# Mutating a minibinder against 3-hydroxybutyryl-CoA dehydrogenase

A phenylalanine in the target's N-terminal loop offers an aromatic ring to the binder, at a site that also takes in a hydrophobic strand and helices with both polar and nonpolar side chains. The target is 3-hydroxybutyryl-CoA dehydrogenase from Bacillales, possibly a single domain of it.

Target sequence: MDFQNITIAGSGVLGSQIAYQTAFKGFHVYVYDISAEAIEQAKERISGLKARYRKDLGATEQEVDAAYNRISFSDDLGQAVASADLVIEAIPEVVSIKTDFYQKLGKLAPKKNGLCNELIDPTAKPVC

Starting binder, 63 residues: MKITKVILFLENGEPVESSGEDFIDKIVELLKAGNPVERMELIYEDGTVKTARIFNLKKEENQ

The predicted pose of the binder on its target:
């Protein structure tokens, strides 16, 4: 069993940190968020992490650029999870945003844990 | 702001300590060993705690 493709859902401060550290460890990463504007902000946030990794961890320019280049960005959840081995959800604690994400994810990868969206998001009504 | 500690939570409730540097390798190690990881708590240097949930999309290997 091999894990290489990791999707981070949510690109705020937490999601961007998770995504860049995951890419820095050599994984291929997708960063998903709901809009092109959020994606552009994520790119800026993650680019800033390159400088921090160079300064604080002594990473080389090549290492930080390679990590960044392992990250792909999408506002299309289906695209973002099409090849995913793992999804890490770092969405803000806003019920409507989480509910929307879980409903979409349930339609794209519905049987990972054997249940409908009730187990994934206890606030959502059962679909199956 | 720096993540100083990560706690991984297995589906059975067992906590496994990790770090801001090693958490993804630890998650993968646990999953490969057949230990489902449900979520993690990421603790920042100022004590702030953030939660991320983990979903394994790989199909189980058939024997």
């Amino acid at each position: 069993m091999d894990f290489q493709n990791i999707t981070i859902a949510g690109s705020g401060v937490l999601g961007s940190q998770i995504a860049y550290q995951t890419a820095f460890k050599g994984f291929h990463v997708y960063v998903y968020d709901i809009s092109a504007e959020a994606i552009e902000q994520a790119k800026e946030r993650i680019s800033g992490l390159k400088a921090r990794y160079r300064k604080d961890l002594g990473a080389t320019e090549q290492e930080v650029d390679a990590a960044y280049n392992r990250i792909s960005f999408s506002d299309d959840l289906g695209q973002a999870v099409a090849s995913a081995d793992l999804v890490i959800e770092a969405i803000p604690e806003v019920v409507s945003i989480k509910t929307d994400f879980y409903q979409k994810l349930g339609k794209l990868a519905p049987k990972k844990n054997g249940l409908c969206n009730e187990l994934i998001d206890p606030t959502a009504k059962p679909v199956c | 702001m720096k993540i100083t500690k990560v706690i991984l939570f297995l589906e059975n409730g067992e906590p496994v300590e990790s770090s801001g540097e090693d958490f993804i390798d630890k998650i993968v190690e646990l999953l490969k060993a057949g230990n489902p990881v449900e979520r993690m708590e990421l603790i920042y240097e100022d004590g702030t705690v953030k939660t991320a949930r983990i979903f394994n999309l790989k199909k189980e290997e058939n024997q």

The binder's fourth strand pairs with the target strand around V87, while its first helix lies against target F3, I18, K25 and F27. All structures and changes in binding described here are computed, and none has been checked by experiment. Each variant mutates the running best, which changes only when a variant surpasses it.

## E21I, L42H, F55I and L57M

Binder E21 makes a backbone hydrogen bond with target Q21, and L42 touches target L14 and I18. Binder F55 and L57 both lie against target V87. What follows from E21I, L42H, F55I and L57M?

Predicted binding is stronger, and all four mutations are carried forward. I21 adds contact with target L57, H42 keeps its predecessor's partners, and I55 trades target I120 for L105. M57 spreads along target A84 to V87. Better nonpolar packing may explain the gain, but no single mutation can be credited.

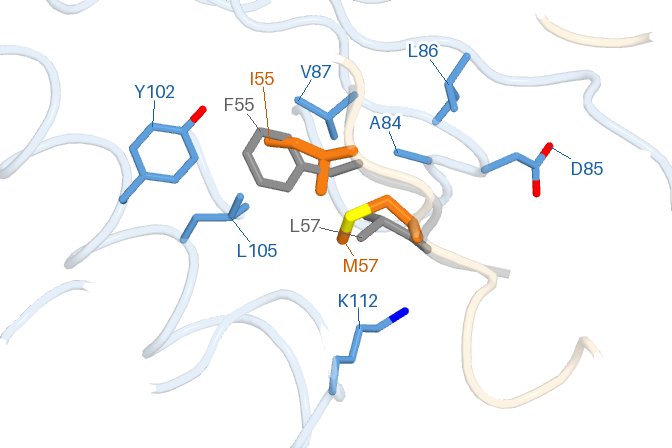
L57M and F55I near target A84 to V87, Y102 and L105, with old side chains gray, new ones orange and target residues blue. The close-ups each come from a single predicted structure, whose polar contacts are dashed; some don't hold up in repeat predictions, and the text doesn't count them.

## K58I and N62Q

Binder K58 touches target M1 and F3, hydrogen-bonds to the target D2 backbone and forms a salt bridge with target D85. Binder N62 has no steady partner. How do K58I and N62Q fare?

Computed binding goes down. I58 touches only target D85, and Q62 stays free. The likely cost is the lysine's reach and polar tip, which isoleucine lacks.

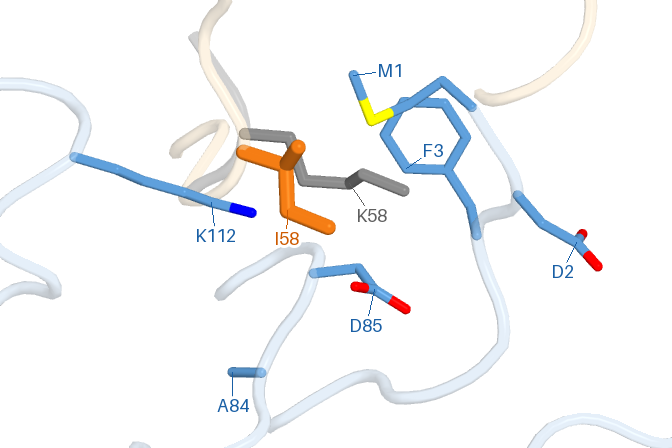
K58I beside target M1, D2, F3 and D85.

## E38Q and K58V

Binder E38 makes no lasting contact, while K58 links the target's N terminus to its D85. What do E38Q and K58V do?

The pair is predicted to impair binding. Q38 remains unengaged, and V58 touches target M1 and D85 without a hydrogen bond or salt bridge. This again suggests that a short aliphatic side chain suits position 58 poorly.

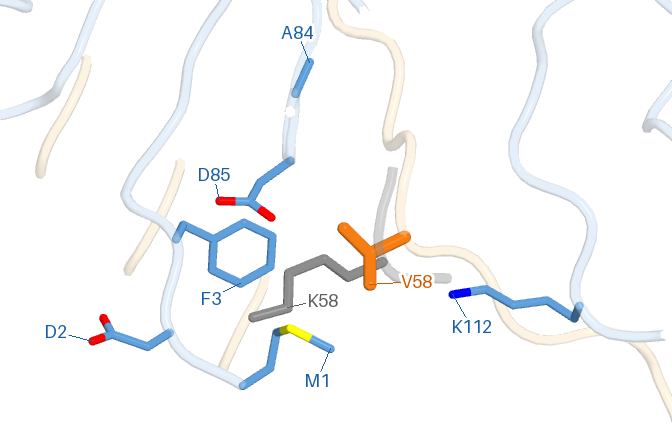
K58V with target M1, D2, F3 and D85.

## D25N and L31K

Binder D25 forms a salt bridge with target K25, and L31 rests against target F3 and L86. Where do D25N and L31K lead?

They bring a predicted loss. Neutral N25 only grazes target K25 and F27, while K31 holds a charge near the leucine's nonpolar partners. Either the broken salt bridge or the new charge could be responsible.

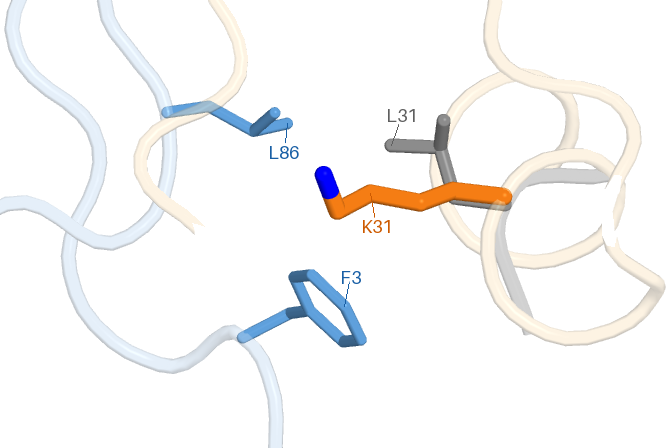
L31K against target F3 and L86.

## I24L, D25S, K58L and E60T

Binder I24 touches target T22, K25 and F27. Binder D25 and K58 form salt bridges, and E60 skims target K112 and N113. What happens with I24L, D25S, K58L and E60T?

Predicted binding is weaker. L24 keeps target T22 and F27, S25 and T60 have no steady partners, and L58 just reaches target M1. Losing the salt bridges to target K25 and D85 plausibly contributes.

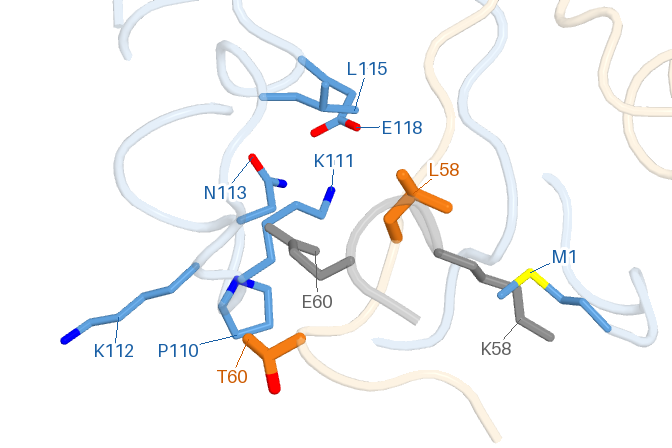
K58L and E60T near target M1, K112 and N113.

## I21E, Y44F, I55F and N56D

Binder I21 touches target L57, Y44 hydrogen-bonds to target Q17, I55 meets target V87, Y102 and L105, and N56 touches target F3. What if I21E and I55F restore starting residues, alongside Y44F and N56D?

Computed binding drops. Lacking a hydroxyl, F44 leaves target Q17 for V13 and L14. E21 loses target L57 and F55 loses target L105, though D56 adds a backbone hydrogen bond with target N113. The lost contacts presumably outweigh the new ones.

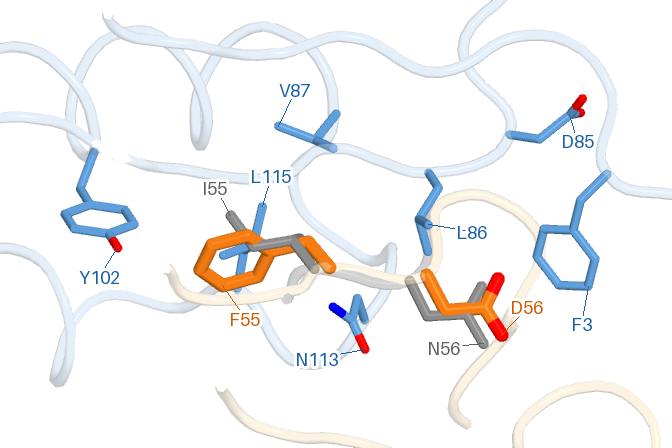
I55F and N56D near target F3, V87, Y102 and N113.

## I21V and M57L

Binder I21 reaches target L57, and binder M57 runs along target A84 to V87. How does binding respond to I21V and M57L?

Predicted binding is about the same, so the running best stays. Both positions shed some packing but keep their backbone hydrogen bonds with target Q21 and D85, suggesting that the exact nonpolar side chain matters little here.

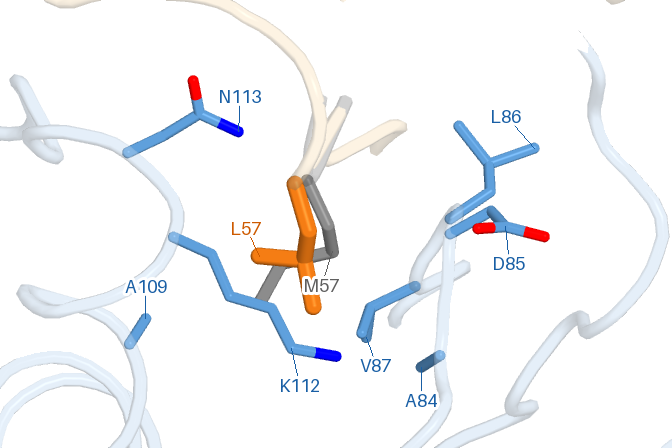
M57L along target A84, D85, L86 and V87.

## F23Y and K58P

Binder F23 sits against target I18 and Q21, and K58 engages target M1, D2, F3 and D85. What comes of F23Y and K58P?

The result is a large predicted loss. Y23 keeps the same partners, but P58 gives up the lysine's and touches target P110 instead. Proline's constrained backbone may redirect the loop, although a cost from the added hydroxyl cannot be excluded.

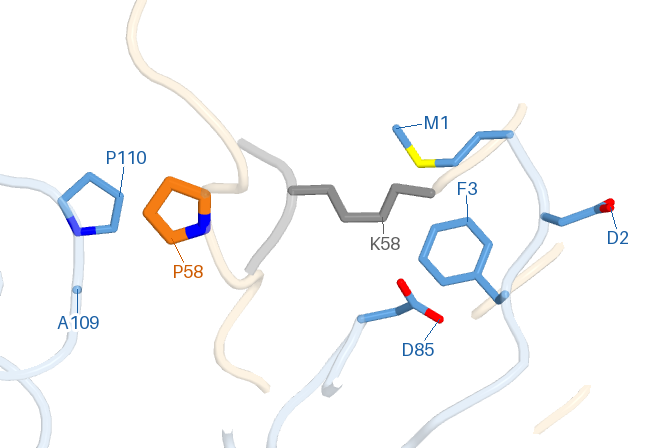
K58P with target D2, F3, D85 and P110.

## F23Q and K32E

Binder F23 covers target I18 and Q21, while K32 leans on target F3. What is the effect of F23Q and K32E?

These mutations are predicted to impair binding. Q23 scarcely reaches the ring's former partners, and E32, still on target F3, brings negative charge close to target D2. Lost packing and repulsion are both plausible causes.

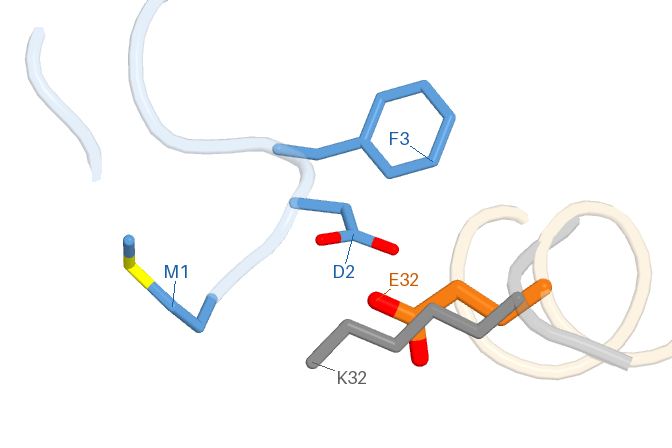
K32E beside target M1, D2 and F3.

## G20H and K58W

Binder G20 only brushes target Q21, whereas K58 has its hydrogen bond to target D2 and salt bridge with target D85. How do G20H and K58W fare?

Computed binding goes up, and both mutations join the running best. H20 rests against target Q17 and Q21. W58 gives up the salt bridge but keeps contact with target M1, F3 and D85, plus the hydrogen bond to the D2 backbone. Tryptophan, like lysine, combines reach with a hydrogen-bond donor, which may matter more than charge. The gain could come from either mutation.

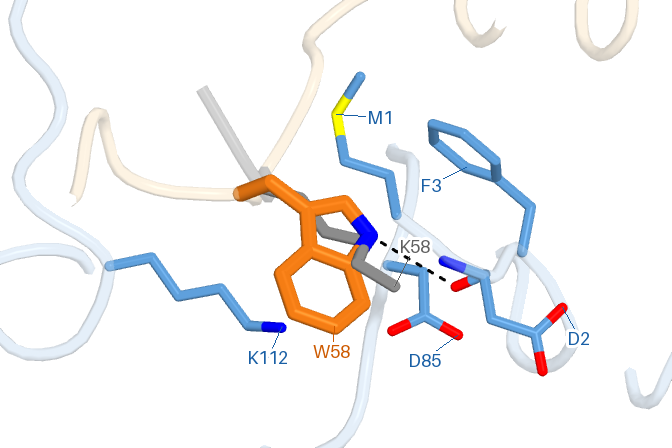
K58W among target M1, D2, F3 and D85.

## I21E, I24L, R53T and M57D

Binder I21 and I24 touch target helices. R53 pairs its backbone with target E89, near the like charge of target K98, and M57 pairs with target D85. What follows from I21E, I24L, R53T and M57D?

Predicted binding is much weaker, and the binder shifts position. T53 adds a hydrogen bond to target E89, but E21 loses its backbone bond, L24 loses target K25, and D57 merely grazes target L115. An aspartate probably fits badly beside target D85 and its nonpolar neighbors, though it is not tested alone.

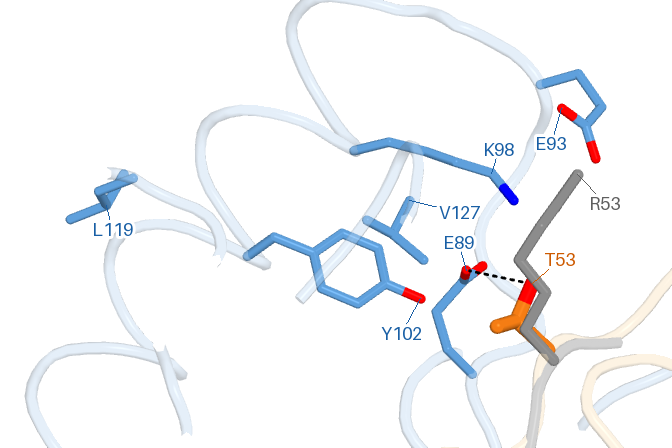
R53T near target E89 and K98.

## I24R, Y44L, K50E and M57L

Binder I24 touches target T22, K25 and F27, Y44 meets target V13 and Q17, K50 lies on target L14, and M57 follows the target strand. What do I24R, Y44L, K50E and M57L do?

Computed binding falls sharply. R24 hydrogen-bonds to target T22 and E50 stays on target L14, but L44 loses steady contact. Since M57L is tolerated alongside I21V, the missing tyrosine and altered charges are likelier causes.

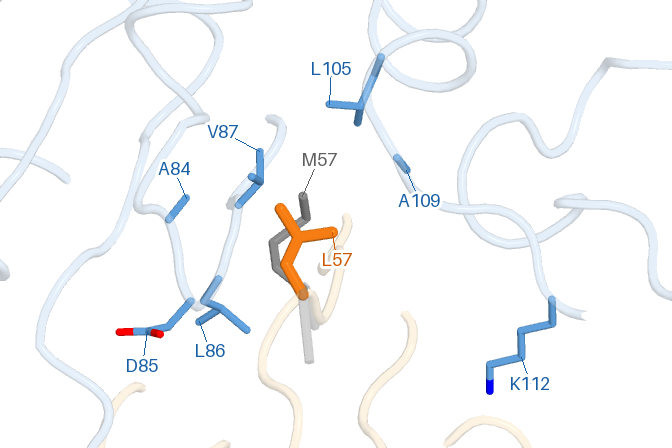
M57L beside target A84, D85 and V87.

## I21Y, F23V, D25N and A52H

Binder I21 touches target L57, F23 covers target I18 and Q21, D25 pairs with target K25, and A52 meets target A90. Where do I21Y, F23V, D25N and A52H lead?

A large predicted loss follows. H52 adds contact with target L14 and E89, but Y21 keeps only its backbone bond, V23 loses touch with the target, and N25 cannot form the salt bridge. The added strand contacts apparently cannot make up for a loosened helix.

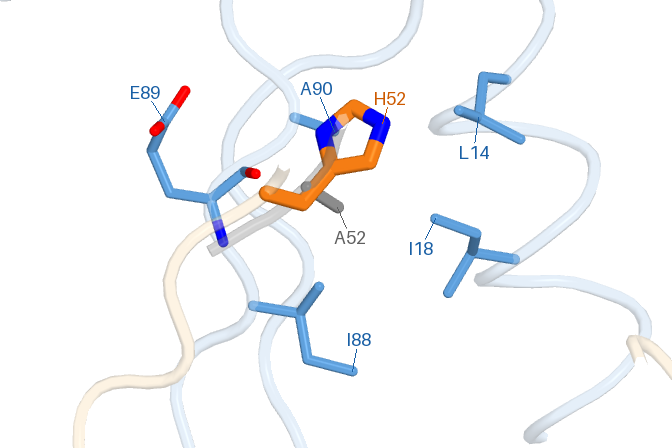
A52H near target L14, E89 and A90.

## K2T, D25T, L31F and I54E

Binder K2 has no steady partner, D25 pairs with target K25, L31 touches target F3, and I54 lies across target L86 and I88. What happens with K2T, D25T, L31F and I54E?

The variant is predicted to impair binding greatly. T2 brushes target R52 and F31 adds target M1, but T25 lacks the salt bridge and E54 loses target I88. Placing a carboxylate against target L86 is probably costly too.

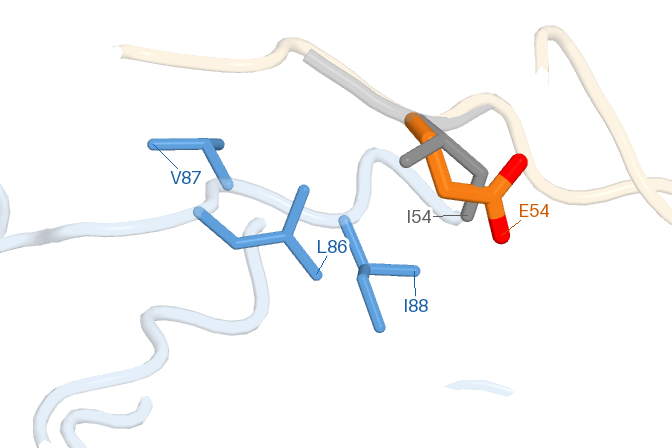
I54E against target L86, V87 and I88.

## K50M and E61A

Binder K50 touches target L14, and E61 makes no lasting contact. How does binding respond to K50M and E61A?

Predicted binding weakens. M50 still touches target L14 and A61 stays free, so local contacts do not explain the result. Elsewhere, binder N56 leaves target F3, and binder W58 loses its hydrogen bond.

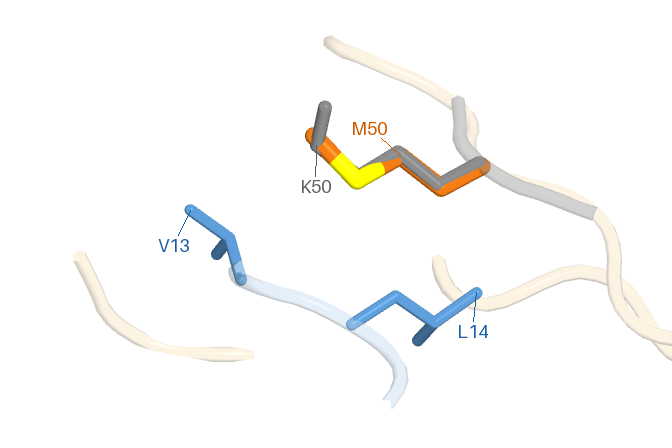
K50M beside target V13 and L14.

## N56D and W58I

Binder N56 touches target F3, while W58 engages target M1, D2, F3 and D85. What comes of N56D and W58I?

Computed binding goes down. D56 stays on target F3, but I58 loses target M1 and the bond to D2. This fits a preference for a long donor at position 58, although N56D may share the blame.

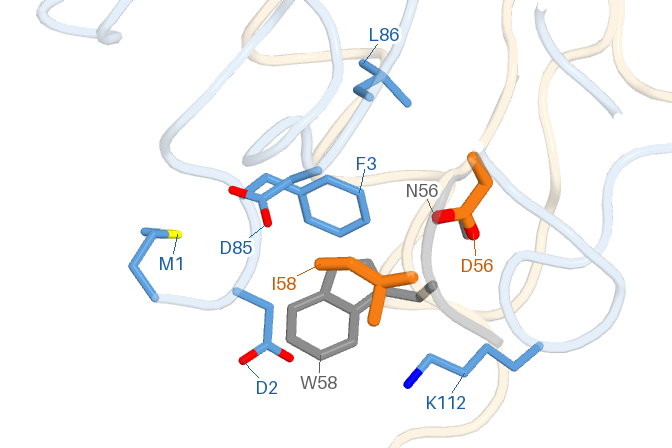
W58I and N56D near target M1, D2, F3 and D85.

## I27L and L31Y

Binder I27 lightly touches target L86, and L31 rests on target F3. What is the effect of I27L and L31Y?

There is a predicted loss, even though both new residues lie against target L86. Elsewhere, binder M40, A52 and N56 lose target I18, A90 and F3 respectively. The bulkier helix face may disturb the surrounding fit.

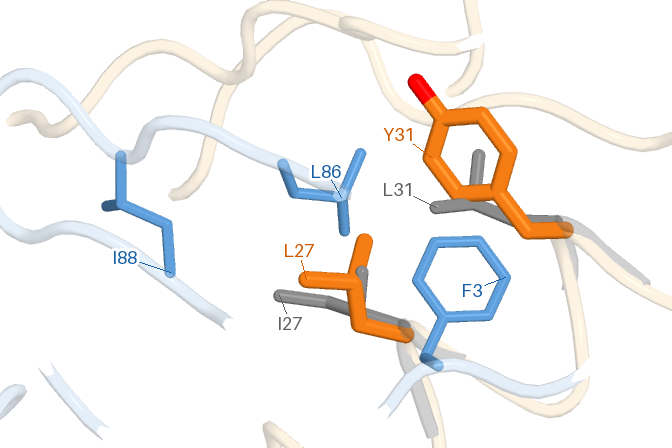
L31Y and I27L with target F3, L86 and I88.

## I21L and K32R

Binder I21 touches target L57, and K32 leans on target F3. How do I21L and K32R fare?

Computed binding is essentially unchanged, and neither mutation is kept. R32 adds a salt bridge with target D2 and a hydrogen bond to the target M1 backbone. However, L21 loses target L57, and binder D22 loses its salt bridge with target K25, so the effects may cancel.

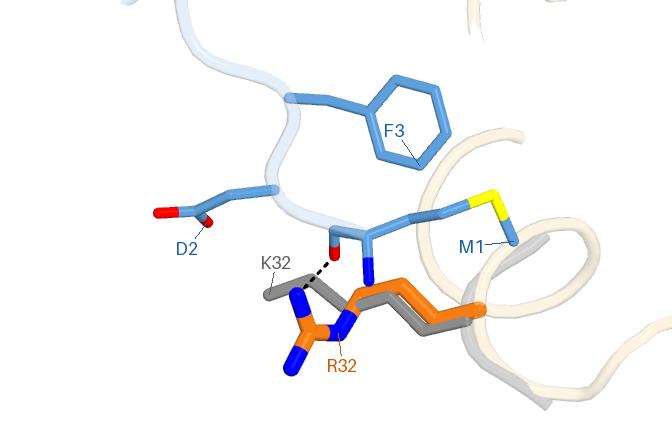
K32R beside target M1, D2 and F3.

## I24F and I55T

Binder I24 meets target T22, K25 and F27, and I55 touches target V87 and Y102. What follows from I24F and I55T?

Predicted binding is far weaker. F24 reaches target I6, L86 and I88, but the binder helix loses contacts with target K25 and F27. T55 keeps its backbone pairing while its side chain touches only target L105. The ring may displace the helix, and polar threonine may suit its nonpolar surroundings poorly.

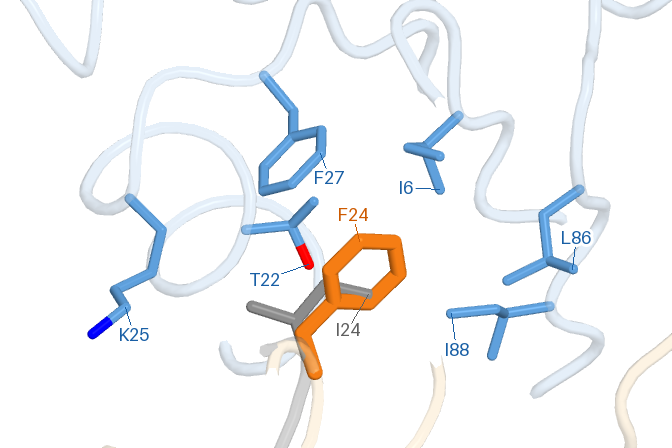
I24F among target I6, T22, F27, L86 and I88.

## The final design and what the target wants

The best design overall carries G20H, E21I, L42H, F55I, L57M and K58W, and is predicted to bind more strongly than the start.

Final sequence: MKITKVILFLENGEPVESSHIDFIDKIVELLKAGNPVERMEHIYEDGTVKTARIINMWKEENQ

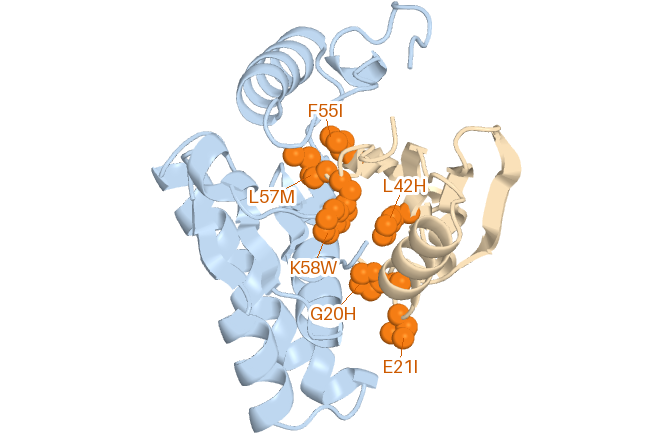
The final complex, with the target pale blue, the binder pale orange and side chains that differ from the start as orange spheres.

Because every variant combines mutations, preferences at single positions are inferences. The predictions favor backbone pairing of binder positions 53, 55 and 57 with target E89, V87 and D85, supported by isoleucines at 54 and 55 and methionine or leucine at 57. At binder position 58 they favor tryptophan or lysine, able to cover target F3 and hydrogen-bond to the D2 backbone.

On the binder helix, they favor phenylalanine at 23, aliphatic residues at 24 and 31, and aspartate at 25 facing target K25. Tyrosine at 44 and possibly histidine at 20 suit target Q17, while binder position 21 accepts isoleucine, valine or leucine.

The predictions argue against proline or aliphatic residues at binder position 58, acids at 32, 54 and 57, and charge or extra bulk at 24 and 31. They favor keeping the helix, strand and loop seated together over adding contacts in one place at the expense of another.